The target is the UPF0235 protein OFBG_01863 from Oxalobacter: MTKEWLSRTNAGYRIAVQVSPNAKKTEIVSSDGEALRIRLQAPPVDGKANEALVQFIAKKLRTPKRNVSITHGLSAKHKLLEIGLPDIPEEELEKQLLSS

The starting antibody Fv, numbered sequentially along each chain: VH: QVQLVQSGAEVKKPGASVKVSCKASGYTFTDYLMHWVRQAPGQGLEWIGYINPGDGNTYYNQKFKNRVTMTRDTSTSTAYMELSRLRSEDTAVYYCARTGKYSEDQIGGFAIWGQGTTLTVSS VL: DIQMTQSPSSLSASVGDRVTITCKASQSLGVLSTYLLNWYQQKPGKAPKLLIYAASSLQSGVPSRFSGSGSGTDFTLTISPVQAEDFATYYCQQDYSTPWTFGAGTKLELK

Here is the predicted structure of the unmutated complex.
Amino acid sequence: MTKEWLSRTNAGYRIAVQVSPNAKKTEIVSSDGEALRIRLQAPPVDGKANEALVQFIAKKLRTPKRNVSITHGLSAKHKLLEIGLPDIPEEELEKQLLSS
Amino acid sequence: QVQLVQSGAEVKKPGASVKVSCKASGYTFTDYLMHWVRQAPGQGLEWIGYINPGDGNTYYNQKFKNRVTMTRDTSTSTAYMELSRLRSEDTAVYYCARTGKYSEDQIGGFAIWGQGTTLTVSS
Amino acid sequence: DIQMTQSPSSLSASVGDRVTITCKASQSLGVLSTYLLNWYQQKPGKAPKLLIYAASSLQSGVPSRFSGSGSGTDFTLTISPVQAEDFATYYCQQDYSTPWTFGAGTKLELK
Repeated sequence: MTKEWLSRTNAGYRIAVQVSPNAKKTEIVSSDGEALRIRLQAPPVDGKANEALVQFIAKKLRTPKRNVSITHGLSAKHKLLEIGLPDIPEEELEKQLLSS
Repeated sequence: QVQLVQSGAEVKKPGASVKVSCKASGYTFTDYLMHWVRQAPGQGLEWIGYINPGDGNTYYNQKFKNRVTMTRDTSTSTAYMELSRLRSEDTAVYYCARTGKYSEDQIGGFAIWGQGTTLTVSS
Repeated sequence: DIQMTQSPSSLSASVGDRVTITCKASQSLGVLSTYLLNWYQQKPGKAPKLLIYAASSLQSGVPSRFSGSGSGTDFTLTISPVQAEDFATYYCQQDYSTPWTFGAGTKLELK
């Protein structure tokens, strides 16, 4: 089945995430086909949670933060991110995001 | 009021560079991506890219990647777009644009536009 | 890149008419139960004005005679009833996947 949370773009990938702030630990919890579910240790002030999300994704992908951008906040919980890694295979990107 | 005010019209020869400015007011400049869009005479709209004014990160449409540079000055709340190695096909109106806001979330769509900067590239 | 095909390229209408403009994307624009498709109005010499975002959401300050509908790849802007100030060019635009792309435009002219 096609996973809707991950799409190829010209510059790399777009991911859709569902964020739960104020968690005790920052972690990717699961994917449900439509979103990558992420708990964030940061408070639910948009600037702080957004910074934590970008930092976490960049760390997971072992890439500088400049390659991760939030392009949409579709709701309090749902964000779209651009990942500027055009040369990484989709399977490897998914593996890096979903690995512990 | 939220406002984007752009620099004035430019006339350039092929091979030159142009730097267009976009001064933001009425909102926290570093909280929103700043997009650039152009429109050739009698033509539709073409997206050039964006800059995140908070950290300076940029994303460029591949069509422009080797010729465009976007920067910003957070102390003056001003975004800049520089286009180099100009060609006659770069003759267009250049707009800066920002997405809209609903509550604390940034919505899609360019709700706020600068007035446009006309660039003419001719021999 | 996602291609955006608008039709018609132009049309004529009278004040009071119902007008429908269509936009077709080369792939689905759906994510998280929304469609990332926007509509703009542009008058000569002016910047575009956002009318509709997320396919069907009316931008603040835009009259309710403008409405957006559609899903997947097929989207519609409806103006009913057309007013004198509505004669302009209309653009659809996707913000689903970079690069963001626009339709070629639909010019609405007074009959």

Every structure and binding outcome here comes from prediction, and none is measured.

The first design carries heavy Q106Y/light W100H and is predicted to bind less readily than the start. Light Trp100, in CDR-L3, rests against target His72, while heavy Gln106, in CDR-H3, only grazes target Gly73. The variant has no reliable pose. Shrinking the tryptophan may cost packing, but the edits cannot be judged separately.

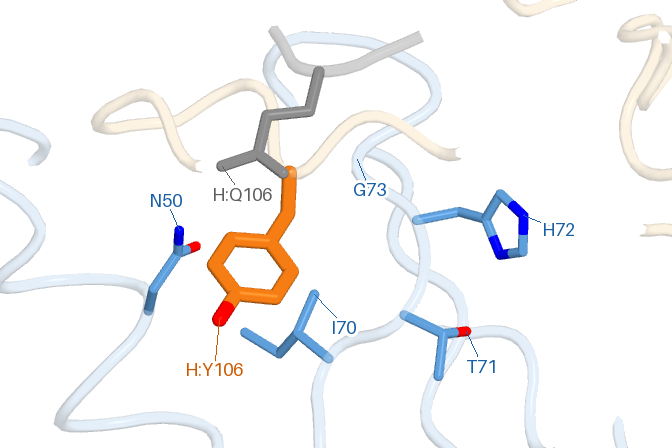
Heavy Q106Y near target Thr71, His72 and Gly73, with the old side chain gray, the new one orange and target residues blue. In every panel, a dashed line is a polar contact in that particular model; the text counts only contacts that most of the models share.

For light Y96R, the model reports impaired binding. Light Tyr96, in CDR-L3, lies against target Arg14 and hydrogen-bonds to it through its own backbone. The variant cannot be placed confidently, plausibly because it trades an aromatic ring for a positive charge beside another.

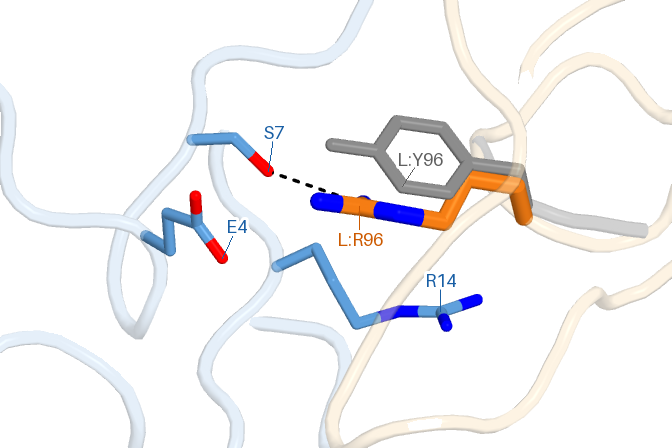
Light Y96R beside target Glu4, Ser7 and Arg14.

Against the running best, light Y96W is predicted to make a better binder. Tryptophan keeps both interactions with target Arg14 and also reaches target Ser7, so its broader ring probably covers this strand surface more fully. The edit is carried forward.

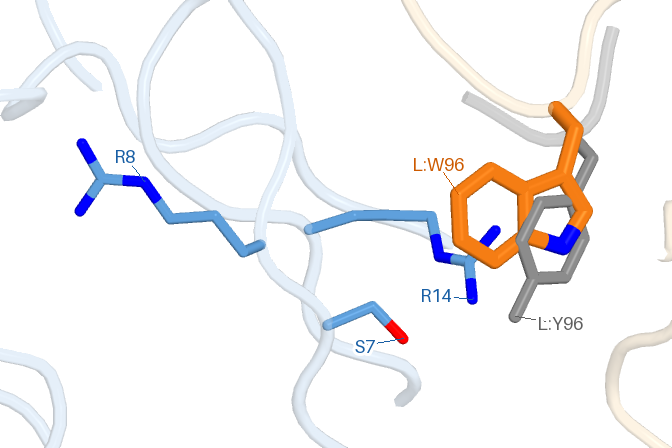
Light Y96W beside target Ser7, Arg8 and Arg14.

Next to the running best, heavy Q106D/light D95S is expected to bind far worse. Before the edits, light Asp95 holds target His72 through packing and both backbone and side-chain hydrogen bonds, and heavy Gln106 pairs backbones with target Gly73. The new pose is uncertain, but serine may be too short to replace the aspartate.

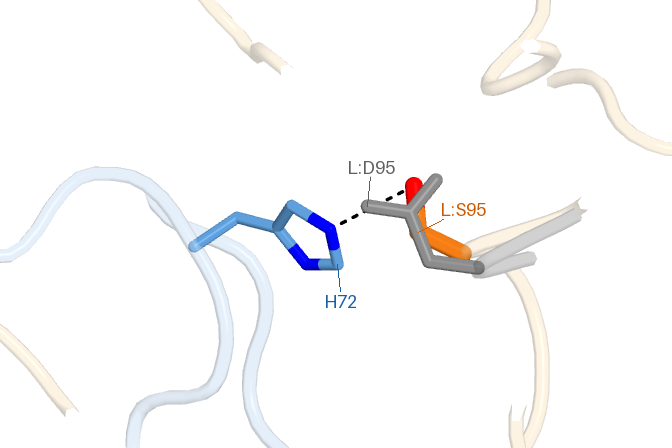
Light D95S beside target His72.

For light S33D/S97T, the computed verdict is a large loss. Light Ser33, in CDR-L1, brushes target Glu34, and light Ser97 sits against target Thr9. No dependable pose emerges. Aspartate could repel the glutamate, or threonine's extra methyl could crowd its neighbour.

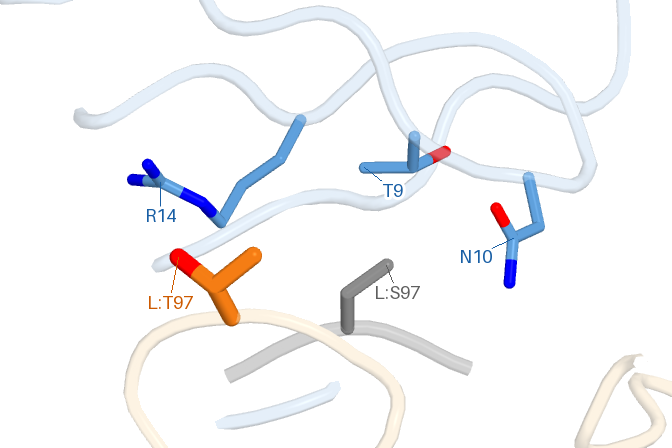
Light S97T near target Thr9, Asn10 and Arg14.

With heavy Y50L/light S33R, the antibody is predicted to bind much less readily. Heavy Tyr50, in CDR-H2, spans target Ser69 and Thr71, a strand surface that leucine may cover poorly. Arginine might seem suited to target Glu34, but the variant has no settled pose to show any pairing.

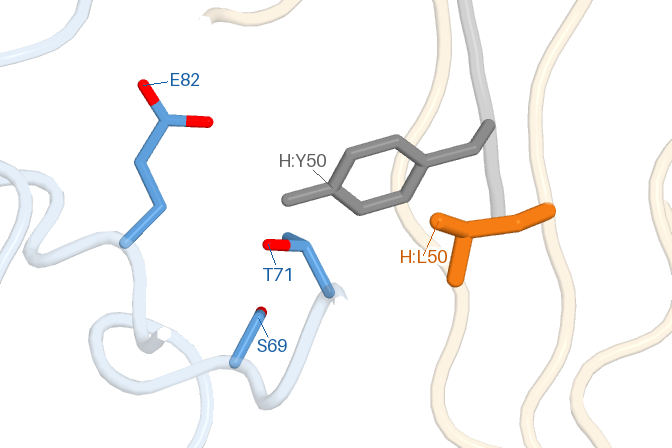
Heavy Y50L near target Ser69, Thr71 and Glu82.

Modelling heavy Y102L gives impaired binding. This CDR-H3 tyrosine only skims target Ser75 and Ala76, and the leucine variant cannot be placed reliably. Such faint contacts do not explain the loss.

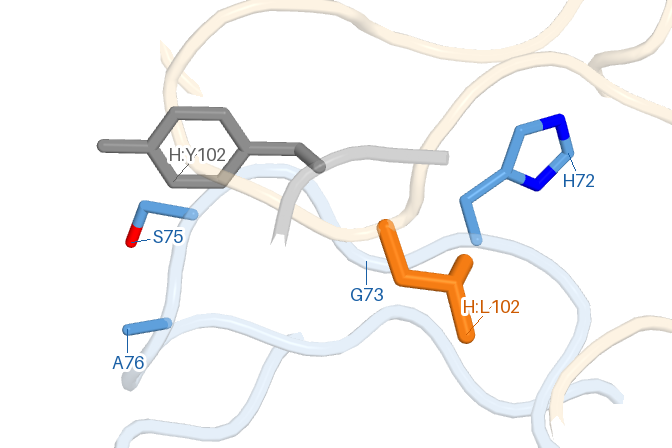
Heavy Y102L near target Gly73, Ser75 and Ala76.

Against the running best, heavy Y50F/Y102R with light T98V/W100L is predicted to make a far poorer binder. Light Thr98 hydrogen-bonds to target Glu82, which a valine side chain cannot do, and light Trp100 covers target Thr71 and His72 with a ring that leucine lacks. With both heavy tyrosines also changed and no trustworthy pose, the cause stays unassigned.

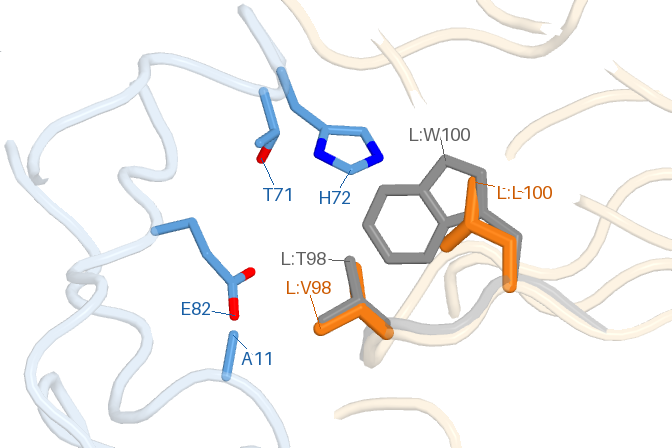
Light T98V/W100L laid onto the earlier design's pose, near target Thr71, His72 and Glu82.

The heavy S103D/light L32I design binds worse than the running best in the model. Heavy Ser103 has no stable target contact, whereas light Leu32 nestles against target Ala16, Glu34 and His78. The new pose is unresolved, and either the added charge or the altered branching could be responsible.

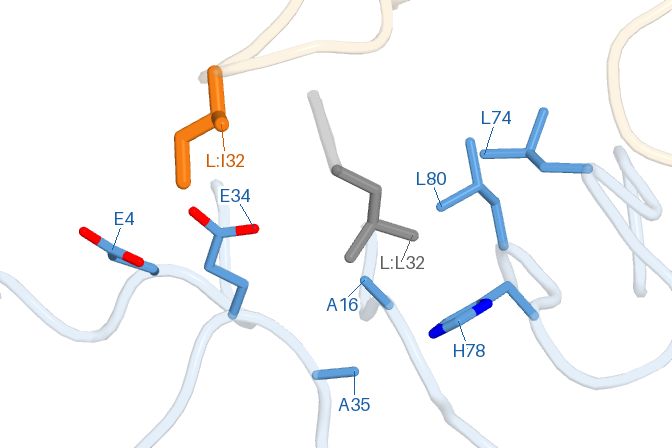
Light L32I laid onto the earlier design's pose, near target Ala16, Glu34 and His78.

For heavy T99P/E104D/D105S with light S33G, the predicted verdict is a gain. Heavy Asp104 now grazes target Ala76, Lys77 and His78, where the glutamate made no lasting contact. Heavy Ser105 and light Gly33 touch lightly, like their predecessors, and heavy position 99 still has no steady partner. These small shifts suggest a change in CDR-H3 shape without isolating a cause. All four edits are carried forward.

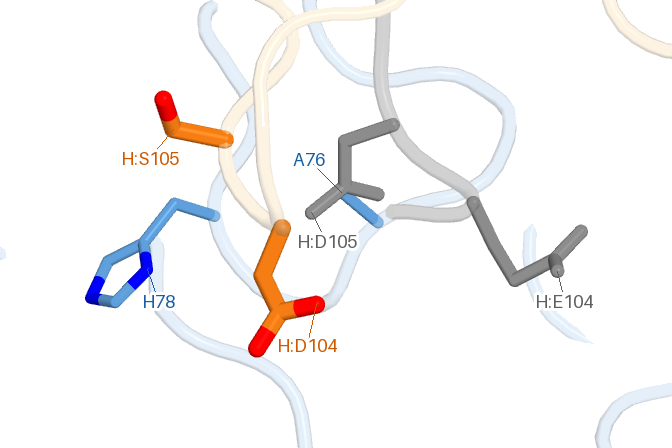
Heavy E104D/D105S near target Ala76 and His78, with the old binder laid onto the new pose.

Carrying heavy S103E, the antibody is expected to bind less readily. Neither side chain engages the target steadily. Elsewhere, light Leu32 gains packing against target His78, while light Thr98 loses its backbone hydrogen bond to target Glu82. The effect looks indirect, and hints that the earlier aspartate here was also unhelpful.

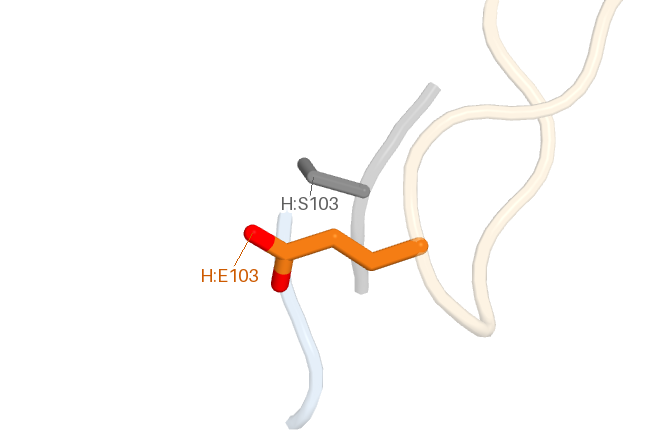
Heavy S103E, with the old binder laid onto the new pose and no target residue close enough to draw.

For heavy N57Q/Q106D, the model reports improved binding. Heavy Asn57, in CDR-H2, only brushes target Lys65, Arg66, Val68 and Ser69. Glutamine, one methylene longer, hydrogen-bonds to the backbone of target Val68 and rests against Ser69. Heavy position 106 meanwhile gives up a hydrogen bond to target Ser75. The added reach is the likelier explanation, though it is not tested alone. Both edits join the running best.

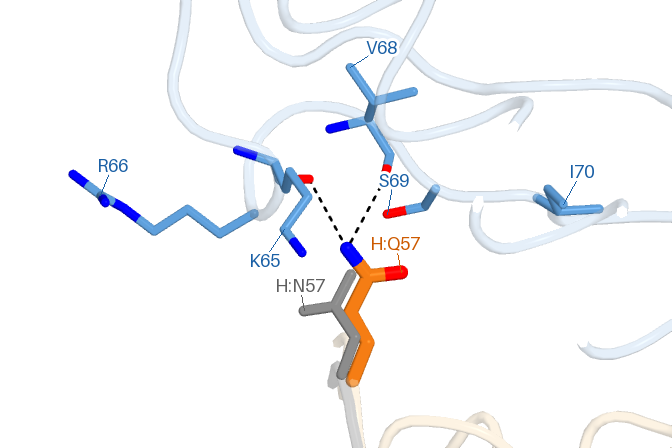
Heavy N57Q near target Lys65, Arg66, Val68 and Ser69.

Against the running best, heavy Q57N/S105D with light G33S/W96Y is predicted to make a much poorer binder. All four edits restore starting residues. Heavy Asn57 loses the bond to target Val68, and light positions 31 and 96 stop packing against target Arg14. New hydrogen bonds appear, including heavy Asp105 to target His78 and light Tyr96 to target Ser7 and the Arg8 backbone, but they apparently do not compensate.

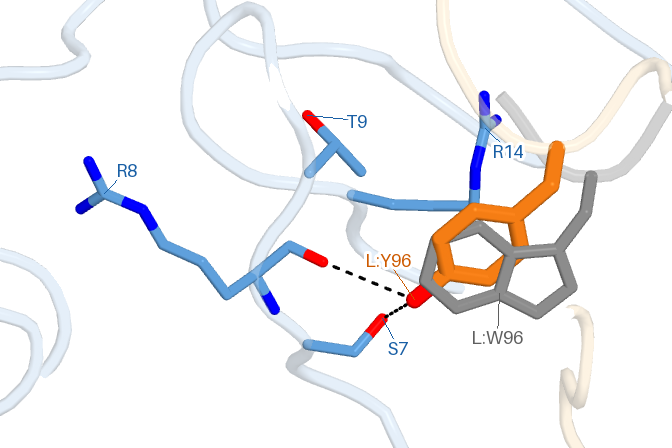
Light W96Y beside target Ser7, Arg8, Thr9 and Arg14.

Next to the running best, heavy Q57L/light W100K is computed to bind far worse. Leucine has no amide to offer the backbone of target Val68 and loses steady contact. Lysine merely skims target His72 and Glu82, where tryptophan covered Thr71 and His72. Either loss could matter.

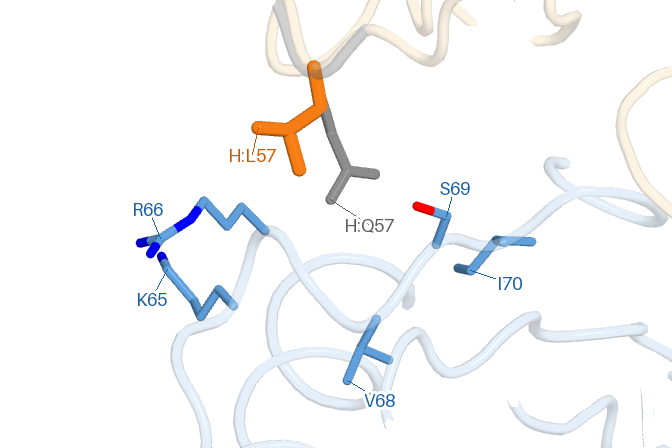
Heavy Q57L near target Val68, Ser69 and Ile70.

For heavy Q57N/light S97G, the modelled verdict is a large loss. Asparagine again fails to bond to target Val68, and glycine gives up the serine's packing against target Thr9. Hydrogen bonds gained from light Asp1 to target Asn10 and from light Gly33 to target Glu34 seem insufficient to offset this.

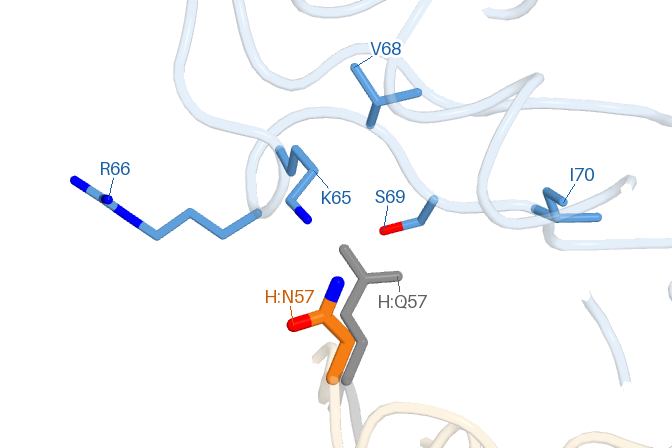
Heavy Q57N near target Lys65, Arg66 and Val68.

Modelling light W96R gives severely impaired binding. The tryptophan lies across target Ser7, Thr9 and Arg14, and its replacement leaves no credible pose. Arginine alone has now lost in two backgrounds, supporting a preference for an aromatic face over a positive charge here.

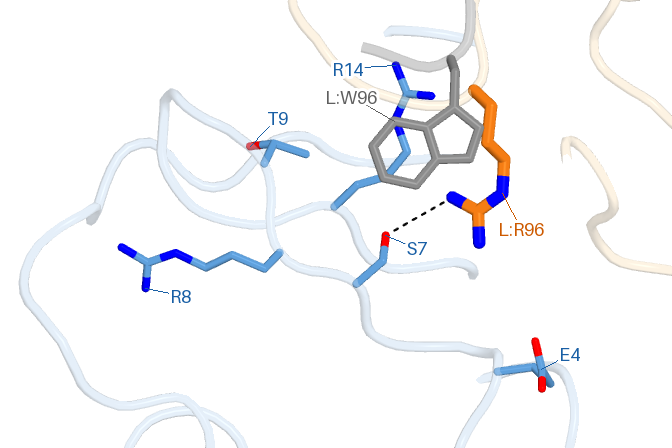
Light W96R beside target Ser7, Thr9 and Arg14.

Against the running best, heavy D104N/S105G with light D95E/S97F is predicted to make a far weaker binder. Glutamate may overshoot target His72, and phenylalanine may be too bulky beside target Thr9. The heavy edits could also disturb the backbone bond from heavy Asp104 to target His78. Without a reliable pose, these remain possibilities.

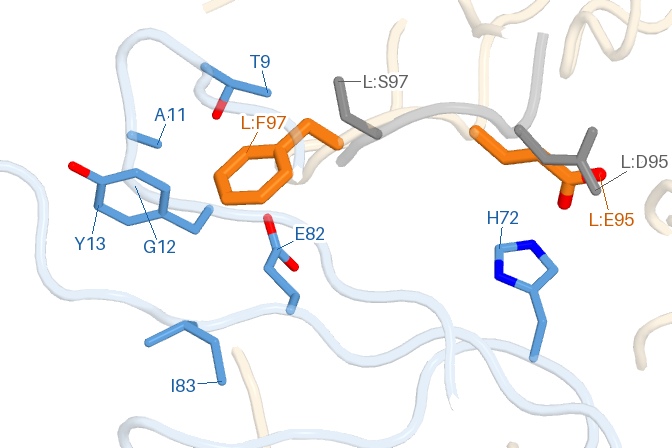
Light D95E/S97F near target Thr9, His72 and Glu82.

The light L32G design is expected to bind about as well as the running best, and is not kept. Glycine abandons packing against target Ala16 and Glu34 and only grazes target Glu4. Light Val31 also leaves target Leu80, while heavy Asp106 gains a hydrogen bond to target Ser75. The leucine's contacts appear dispensable or readily offset.

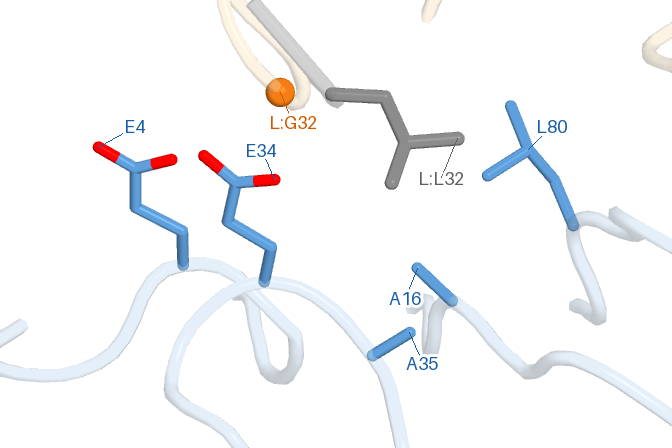
Light L32G near target Glu4, Ala16 and Glu34.

The best design overall carries heavy N57Q/T99P/E104D/D105S/Q106D and light S33G/Y96W. It has a confidently modelled interface and is predicted to bind far better than the start.

Its sequence: VH: QVQLVQSGAEVKKPGASVKVSCKASGYTFTDYLMHWVRQAPGQGLEWIGYINPGDGQTYYNQKFKNRVTMTRDTSTSTAYMELSRLRSEDTAVYYCARPGKYSDSDIGGFAIWGQGTTLTVSS VL: DIQMTQSPSSLSASVGDRVTITCKASQSLGVLGTYLLNWYQQKPGKAPKLLIYAASSLQSGVPSRFSGSGSGTDFTLTISPVQAEDFATYYCQQDWSTPWTFGAGTKLELK

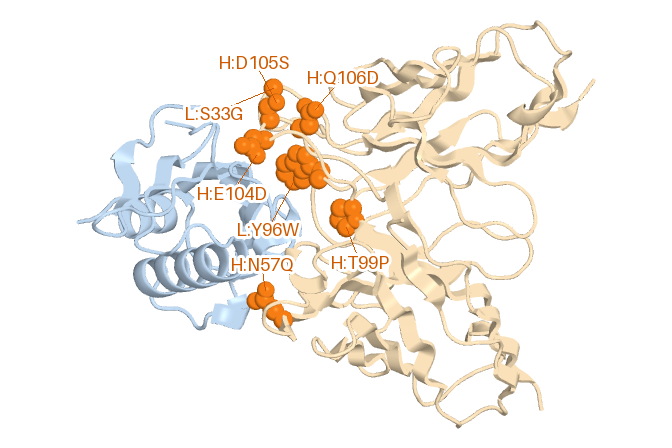
The whole final complex, with the target pale blue, the binder pale orange and side chains that differ from the start as orange spheres.

The predictions favor a binder that covers the target's strands with aromatic rings and well-placed polar groups, especially from CDR-L3. The clearest evidence is at light position 96, where tryptophan over target Ser7, Thr9 and Arg14 beats both tyrosine and arginine. Combined edits suggest keeping light Asp95 and Trp100 at target His72, a small serine at light 97 beside target Thr9, and the hydroxyl of light Thr98 at target Glu82.

On the heavy chain, they favor tyrosine at 50 against target Thr71 and a glutamine at 57, long and polar enough to bond to the backbone of target Val68, though neither is tested alone. Heavy Pro99, Asp104 and Ser105 are favored as a group with light Gly33, and heavy Tyr102 fares better than leucine despite its faint contacts. Light position 32 tolerates losing its side chain. The predictions discourage arginine at light 96, acidic residues at heavy 103 and, less certainly, charges at light 33 or smaller replacements for light Trp100.